The target is the RRM domain of Multiple RNA-binding domain-containing protein 1 from Kluyveromyces lactis.

Target sequence: VSIFIKNLNFSTTSQQLTEKFKPFNGFVVAQVKTKPDPKQPGKTLSMGFGFAEFKTKEQANAVISAMEGTILDGHKLQLKLSHR

Starting minibinder: SAEVERNLALADALGPLARRASPRARRMYRRTRRLARESPERFQRGMNNLGEMIYVGDNPAEDD

Backbone model:
Amino acid sequence: VSIFIKNLNFSTTSQQLTEKFKPFNGFVVAQVKTKPDPKQPGKTLSMGFGFAEFKTKEQANAVISAMEGTILDGHKLQLKLSHR
Amino acid sequence: SAEVERNLALADALGPLARRASPRARRMYRRTRRLARESPERFQRGMNNLGEMIYVGDNPAEDD
């Protein structure tokens, strides 16, 4: 079950998301959505949002309740269940 | 500027997905692209709303 995470600082990394969400029960994976930077080979650009995957909907809802509005890199996180 | 060009590239990465998702997402893509030039401060909200329309679907949060 995927959580859509929005309002990420463009500097926030997948590793930082993982560190924040990994302690929760049912954690599978967390990633910032990125695109390769066409002007800097080997570099990526953050889209300012990402995803966290959990095993069950109950676990995902608990995470949303716990993490909604928390500050990461100066930005207040907003979380919502993702379709599919 | 380099910031504007980066932001345009980010918005344009979502353009094909927005066109497939819905007419609303397509309109948000055009707005977000415009914000990359006109209001970098509002651009992130545009990207957030666009991503939500693509990956969450119905009734995404509105932005001004």
């Amino acid at each position: 079950v995927s959580i859509f995470i929005k309002n990420l600082n463009f500097s926030t990394t997948s590793q930082q998301l993982t560190e924040k969400f990994k302690p929760f029960n049912g954690f599978v994976v967390a990633q910032v959505k990125t695109k390769p930077d066409p002007k800097q080979p080997g570099k990526t650009l953050s889209m300012g949002f990402g995803f966290a995957e959990f095993k069950t909907k109950e676990q995902a809802n608990a995470v949303i309740s716990a993490m909604e509005g928390t500050i990461l890199d100066g930005h207040k996180l907003q979380l919502k269940l993702s379709h599919r | 500027s380099a910031e504007v060009e980066r932001n345009l590239a980010l918005a344009d990465a979502l353009g094909p997905l927005a066109r497939r998702a819905s007419p609303r997402a397509r309109r948000m893509y055009r707005r977000t692209r415009r914000l990359a030039r006109e209001s970098p401060e509002r651009f992130q909200r545009g990207m957030n709303n666009l991503g939500e329309m693509i990956y969450v679907g119905d009734n995404p949060a509105e932005d001004d």

All structures and binding changes here come from computational prediction, not measurement.

## Design 1: positions 5 and 59

With glutamate 5 to proline in helix 1 and asparagine 59 to isoleucine in a loop, the binder gains predicted affinity. Glu5 gives up its salt bridge to target Lys39, Asn59 was only grazing target Lys80, and neither replacement makes a lasting contact. The contacts don't explain the gain. This becomes the template, the best design so far, on which further mutations are made.

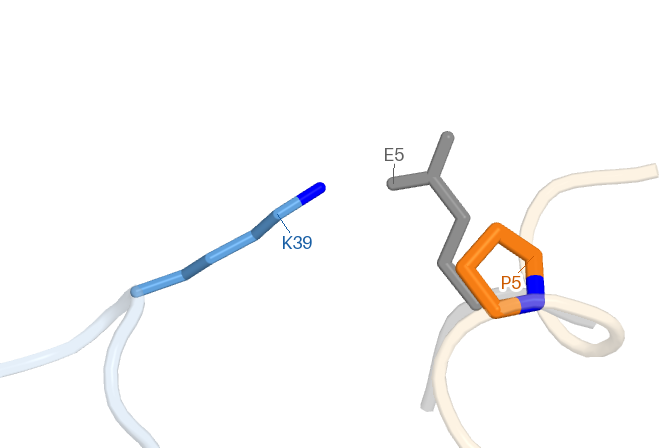
Glutamate 5 to proline near target Lys39, with the old side chain gray, the new one orange and the target residue blue. These views use one predicted model apiece and draw its polar contacts as dashes; a bond that most other predictions lack is treated as absent in the text.

## Design 2: positions 5, 9 and 44

If the binder acquires proline 5 to glutamate, alanine 9 to leucine and glutamine 44 to histidine, the complex is predicted to be more stable. Glu5 recovers its salt bridge, and Leu9 reaches target Lys35 and Pro38, where alanine made no regular contact. On helix 3, His44 keeps glutamine's contact with target Phe10 and its hydrogen bond to the Leu8 backbone, trading a bond to His75 for packing against Asn7.

Nearby, binder Asn48 loses contacts with target Asn7 but bonds to the Gly48 backbone, and binder Asn49 bonds to target Lys6. The added nonpolar packing plausibly helps, though no mutation is isolated. All three carry forward.

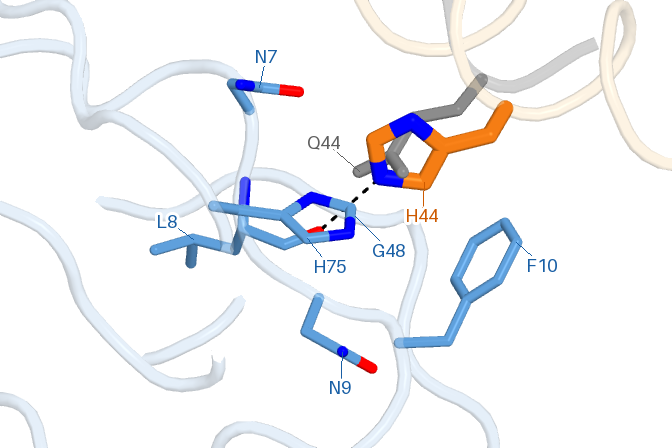
Glutamine 44 to histidine among target Asn7, Leu8, Phe10 and His75.

## Design 3: positions 47 and 57

The variant with methionine 47 to phenylalanine and glycine 57 to glutamate performs far worse than the template in the prediction. Binder Met47, on helix 3, rests against the target's own Met47, while loop residue Gly57 has no regular partner. The variant cannot be placed reliably. A rigid ring may not fit where flexible methionine does, but the glutamate could also be responsible.

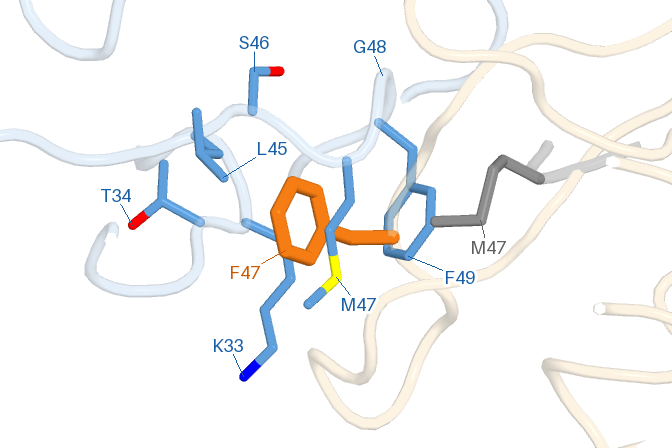
Methionine 47 to phenylalanine, overlaid on the template's pose, near target Met47, Gly48 and Phe49.

## Design 4: positions 14 and 55

One would expect the variant with leucine 14 to histidine and tyrosine 55 to arginine to bind much more weakly than the template. Leu14 on helix 1 normally covers target Met47 and Phe49, and Tyr55 on helix 3 lies against the target's strand residues Phe4, Phe49 and Phe51. No convincing complex emerges, probably because polar or charged replacements suit this greasy surface poorly.

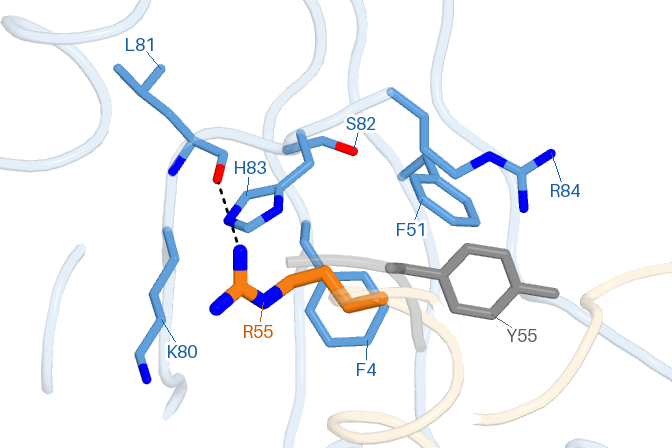
Tyrosine 55 to arginine beside target Phe4, Phe51, Ser82 and His83.

## Design 5: positions 10, 49 and 51

Together, leucine 10 to alanine, asparagine 49 to aspartate and glycine 51 to glutamate make predicted binding much weaker. In the template, Leu10 touches target Leu45, Asn49 bonds to target Lys6, and Gly51 skims target Phe4 and Phe49. The new arrangement is uncertain, but lost packing and a carboxylate crowded against aromatic rings are both reasonable suspects.

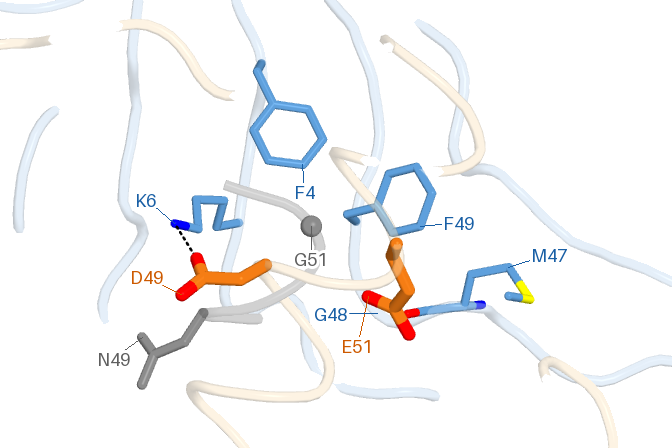
Glycine 51 to glutamate and asparagine 49 to aspartate near target Phe4, Lys6 and Phe49.

## Design 6: position 52

The glutamate 52 to arginine variant loses a great deal of predicted affinity. From helix 3, Glu52 forms salt bridges with target Lys6 and Lys80. Arginine still lies against target Phe4 and Lys80, but puts a positive charge beside Lys6. Since this mutation comes alone, charge reversal is the likely cause, and a new salt bridge from binder Asp58 to target Lys80 does not make up for it.

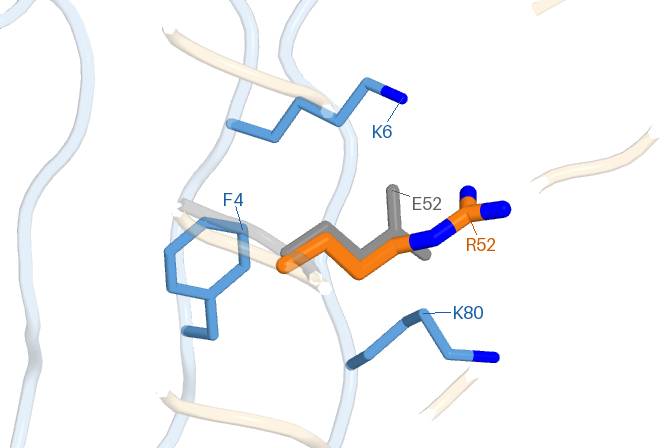
Glutamate 52 to arginine with target Phe4, Lys6 and Lys80.

## Design 7: positions 14 and 47

With leucine 14 to phenylalanine and methionine 47 to aspartate, the complex is expected to be far less stable. Both original side chains lean on target Met47, and the variant has no dependable docking position. Aspartate would be costly to bury there and phenylalanine may be too bulky, but the effects can't be separated.

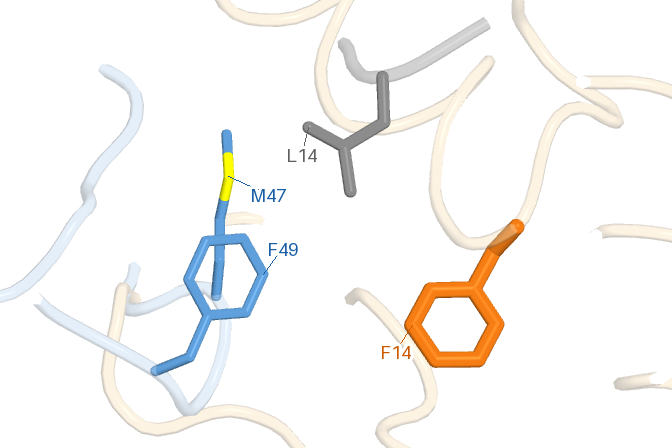
Leucine 14 to phenylalanine, overlaid on the template's pose, beside target Met47 and Phe49.

## Design 8: positions 10 and 44

Modelled against the target, leucine 10 to aspartate plus histidine 44 to tryptophan fares far worse than the template. With no trustworthy placement, only the old contacts offer clues. Aspartate would put charge where leucine meets target Leu45, and tryptophan may overfill histidine's site by target Asn7, Leu8 and Phe10.

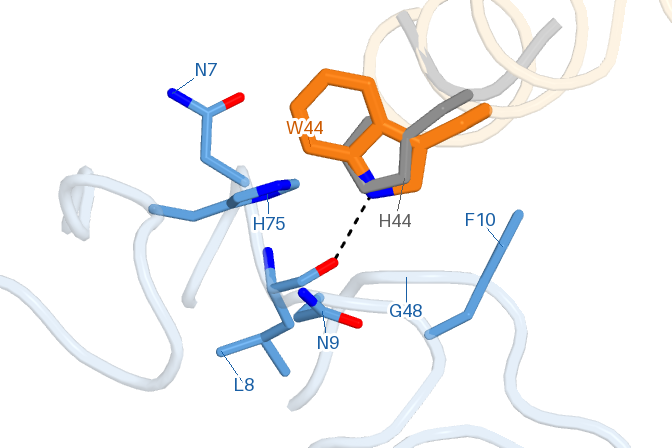
Histidine 44 to tryptophan near target Asn7, Leu8 and Phe10.

## Design 9: positions 14, 43 and 52

Expect much weaker binding from leucine 14 to arginine, phenylalanine 43 to leucine and glutamate 52 to aspartate. The bound geometry is unresolved, and each mutation could contribute. Arg14 brings charge toward target Met47 and Phe49, Leu43 removes the helix 3 ring that meets target Phe10, and Asp52, though still negative, may be too short to bridge target Lys6 and Lys80.

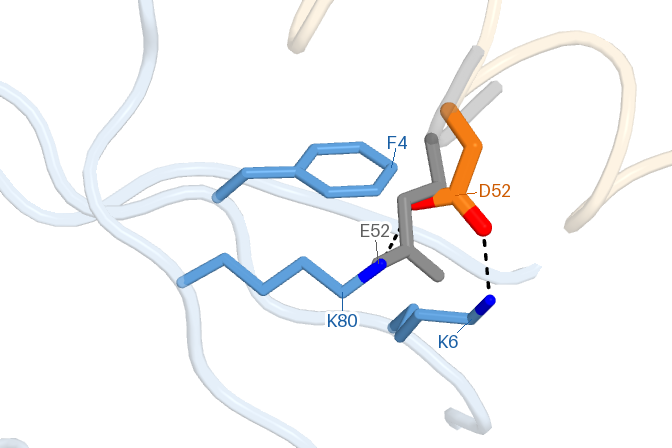
Glutamate 52 to aspartate with target Phe4, Lys6 and Lys80.

## Design 10: positions 9, 10 and 56

Leucine 9 to valine, leucine 10 to phenylalanine and valine 56 to serine make computed binding much weaker. The template's leucines meet target Lys35, Pro38 and Leu45, while Val56 on helix 3 sits against target Phe4 and Lys80. No clear binding mode appears. Reshaping helix 1's surface may spoil its fit, and serine offers less nonpolar contact than valine.

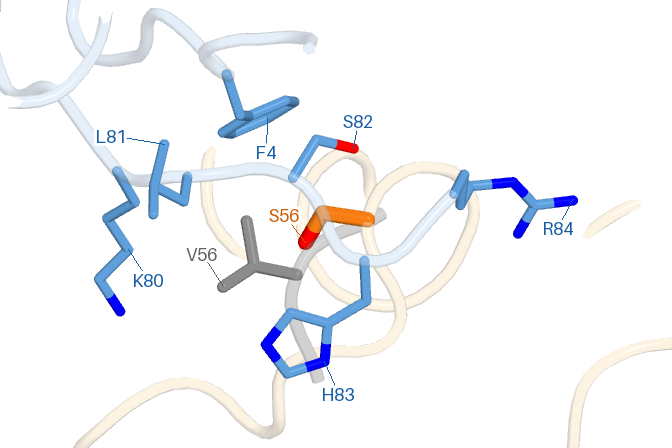
Valine 56 to serine near target Phe4, Lys80 and His83.

## Design 11: positions 9, 14 and 49

The binder with leucine 9 to lysine, leucine 14 to valine and asparagine 49 to serine loses predicted affinity. Lys9 gains a salt bridge to target Asp37 but leaves Lys35. The shorter Val14 keeps target Met47 without reaching Phe49, and Ser49 drops the bond to target Lys6. Binder Tyr55 also loses target Phe4 and His83. These losses apparently outweigh the new contacts.

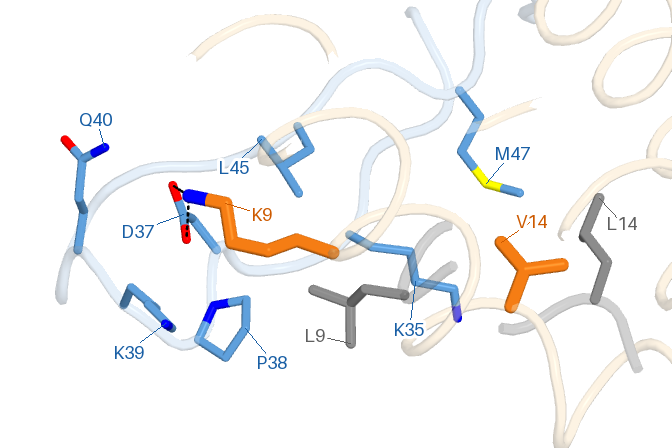
Leucine 9 to lysine and leucine 14 to valine with target Lys35, Asp37, Pro38 and Met47.

## Design 12: position 9

If the binder acquires only leucine 9 to asparagine, the modelled complex is less stable. Asparagine makes a backbone hydrogen bond with target Lys35 but gives up leucine's packing against Lys35 and Pro38. This suggests that the proline ring and the lysine's hydrocarbon stem prefer a nonpolar neighbor.

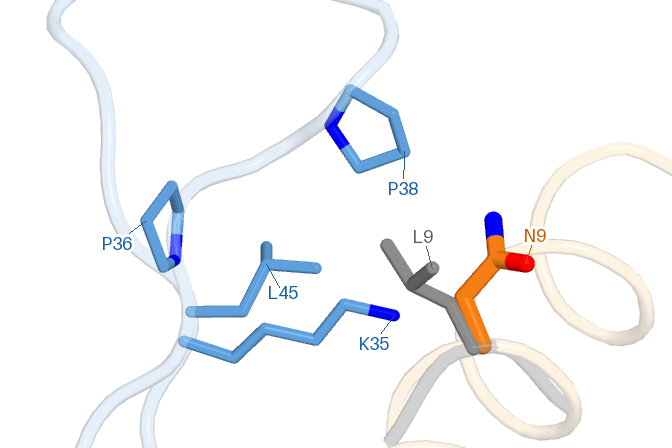
Leucine 9 to asparagine beside target Lys35, Pro36 and Pro38.

## Design 13: position 7

The asparagine 7 to arginine variant is predicted to outperform the template. Neither residue consistently touches the target from this helix 1 position, so contacts give no explanation. Arginine favors helices more than asparagine does and might steady the binder's fold. Arg7 joins the template.

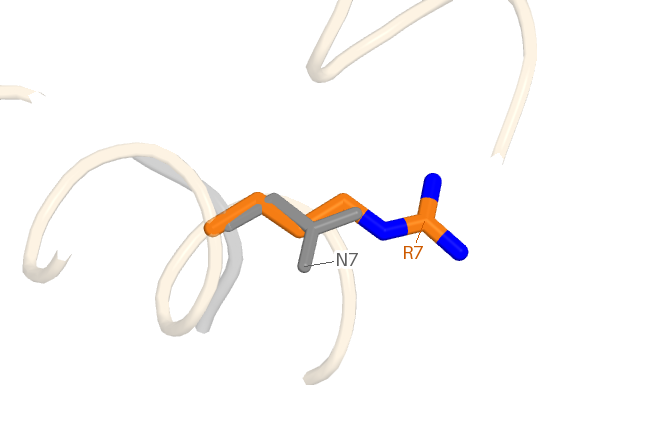
Asparagine 7 to arginine, with no target residue close enough to draw.

## Design 14: positions 5 and 10

One would expect glutamate 5 to tyrosine with leucine 10 to isoleucine to give tighter binding than the template. Glu5 by now only brushes target Lys39, whereas Tyr5 lies against it and hydrogen bonds to target Asp37. Ile10 keeps target Leu45 and exchanges Ser46 for the more hydrophobic Phe10 and Met47. Either change could supply the gain, and both are kept.

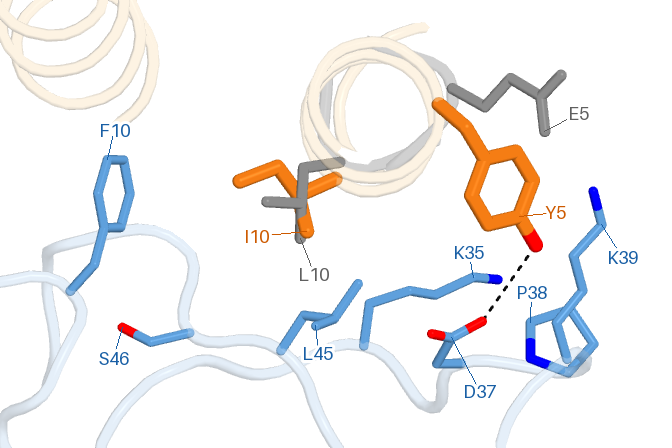
Leucine 10 to isoleucine and glutamate 5 to tyrosine with target Phe10, Asp37, Lys39 and Leu45.

## Design 15: positions 44, 48 and 49

Histidine 44 to methionine, asparagine 48 to glutamine and asparagine 49 to aspartate make predicted binding much weaker. Met44 touches target Phe10 and His75 but lacks histidine's bond to the Leu8 backbone. The longer Gln48 bonds to the target backbone at Leu8 instead of Asn7, and Asp49 forms a salt bridge with target Lys6. These reasonable-looking contacts don't readily explain so large a drop, though the original hydrogen bond geometry may fit this loop better.

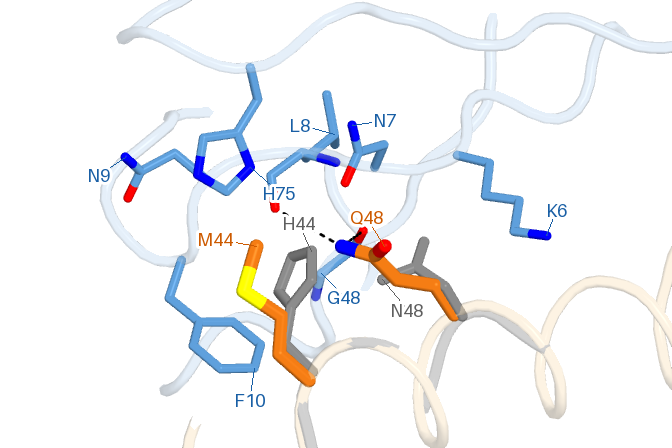
Asparagine 48 to glutamine and histidine 44 to methionine near target Lys6, Asn7, Leu8 and Phe10.

## Design 16: positions 6 and 51

With arginine 6 to aspartate and glycine 51 to phenylalanine, predicted affinity falls sharply. Arg6 on helix 1 had rested on target Leu45, and Gly51 on helix 3 had passed close to target Phe4 and Phe49. The binder's placement is now doubtful. A ring at 51 may hold the helix off the sheet, consistent with design 5, although neither design tests that position alone.

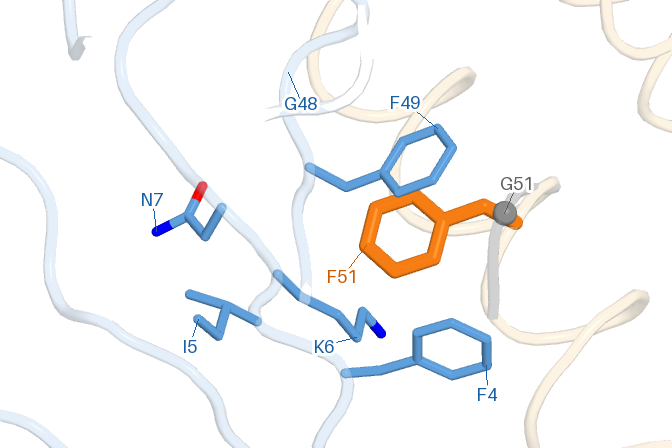
Glycine 51 to phenylalanine near target Phe4, Lys6 and Phe49.

## Design 17: positions 43 and 55

Given phenylalanine 43 to methionine and tyrosine 55 to leucine, the complex is computed to be far less stable. Met43 hardly reaches target Phe10. Leu55 retains target Phe49 and Phe51 but loses Phe4 and the backbone hydrogen bonds with Ser82 and His83, and helix 1's contacts also shift. Both replacements are hydrophobic, so aromatic size and shape probably matter at one or both sites.

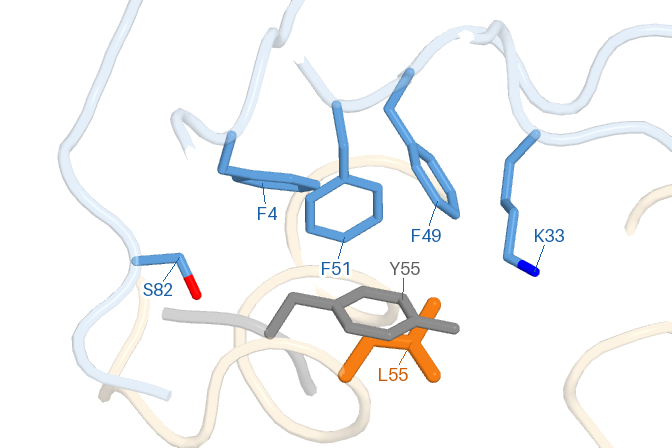
Tyrosine 55 to leucine with target Phe4, Phe49, Phe51 and Ser82.

## Design 18: position 44

The histidine 44 to valine variant does worse than the template in the prediction. Valine still touches target Phe10 but loses Asn7 and the Leu8 backbone bond. Binder Phe43 also slips off target Phe10, and binder Asn48 and Asn49 lose their bonds to target Gly48 and Lys6. Histidine seems to help position its neighbors, and it stays.

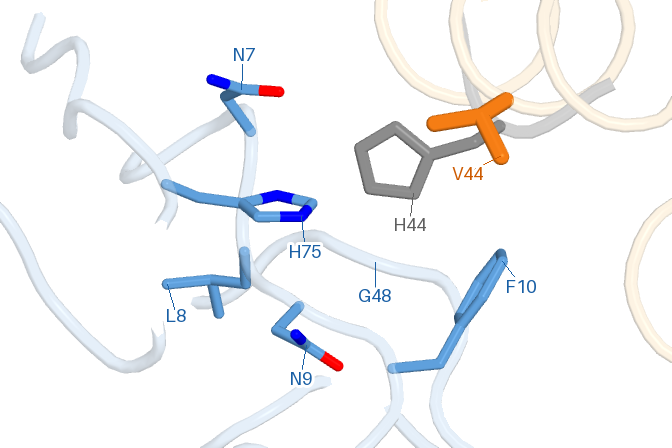
Histidine 44 to valine near target Asn7, Leu8, Phe10 and Gly48.

## What the predictions favor

The best overall is design 14, predicted to bind far better than the start. It carries glutamate 5 to tyrosine, asparagine 7 to arginine, alanine 9 to leucine, leucine 10 to isoleucine, glutamine 44 to histidine and asparagine 59 to isoleucine.

Final sequence: SAEVYRRLLIADALGPLARRASPRARRMYRRTRRLARESPERFHRGMNNLGEMIYVGDIPAEDD

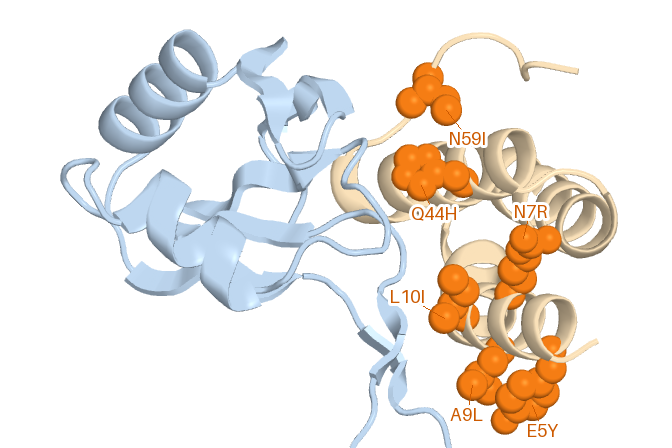
The final complex, with the target pale blue, the binder pale orange and side chains that differ from the start as orange spheres.

On binder helix 1, the predictions favor aliphatic side chains: Leu9 against target Lys35 and Pro38, and Ile10 and Leu14 around target Met47. Position 5 tolerates varied residues, with tyrosine in the best design, and Arg7 helps without a steady contact.

On helix 3, they favor aromatic Phe43 and Tyr55 against the target's phenylalanines, supported by nonpolar Met47 and Val56. Binder His44, Asn48 and Asn49 supply hydrogen bonds to the target's Lys6 to Leu8 stretch, and binder Glu52 pairs with target Lys6 and Lys80.

Single mutations argue most directly against a positive charge at binder position 52, a small polar residue at 9 and valine at 44. Combined mutations suggest, less certainly, avoiding charge at 10, 14 and 47, bulk in place of Gly51, and loss of the rings at 43 and 55.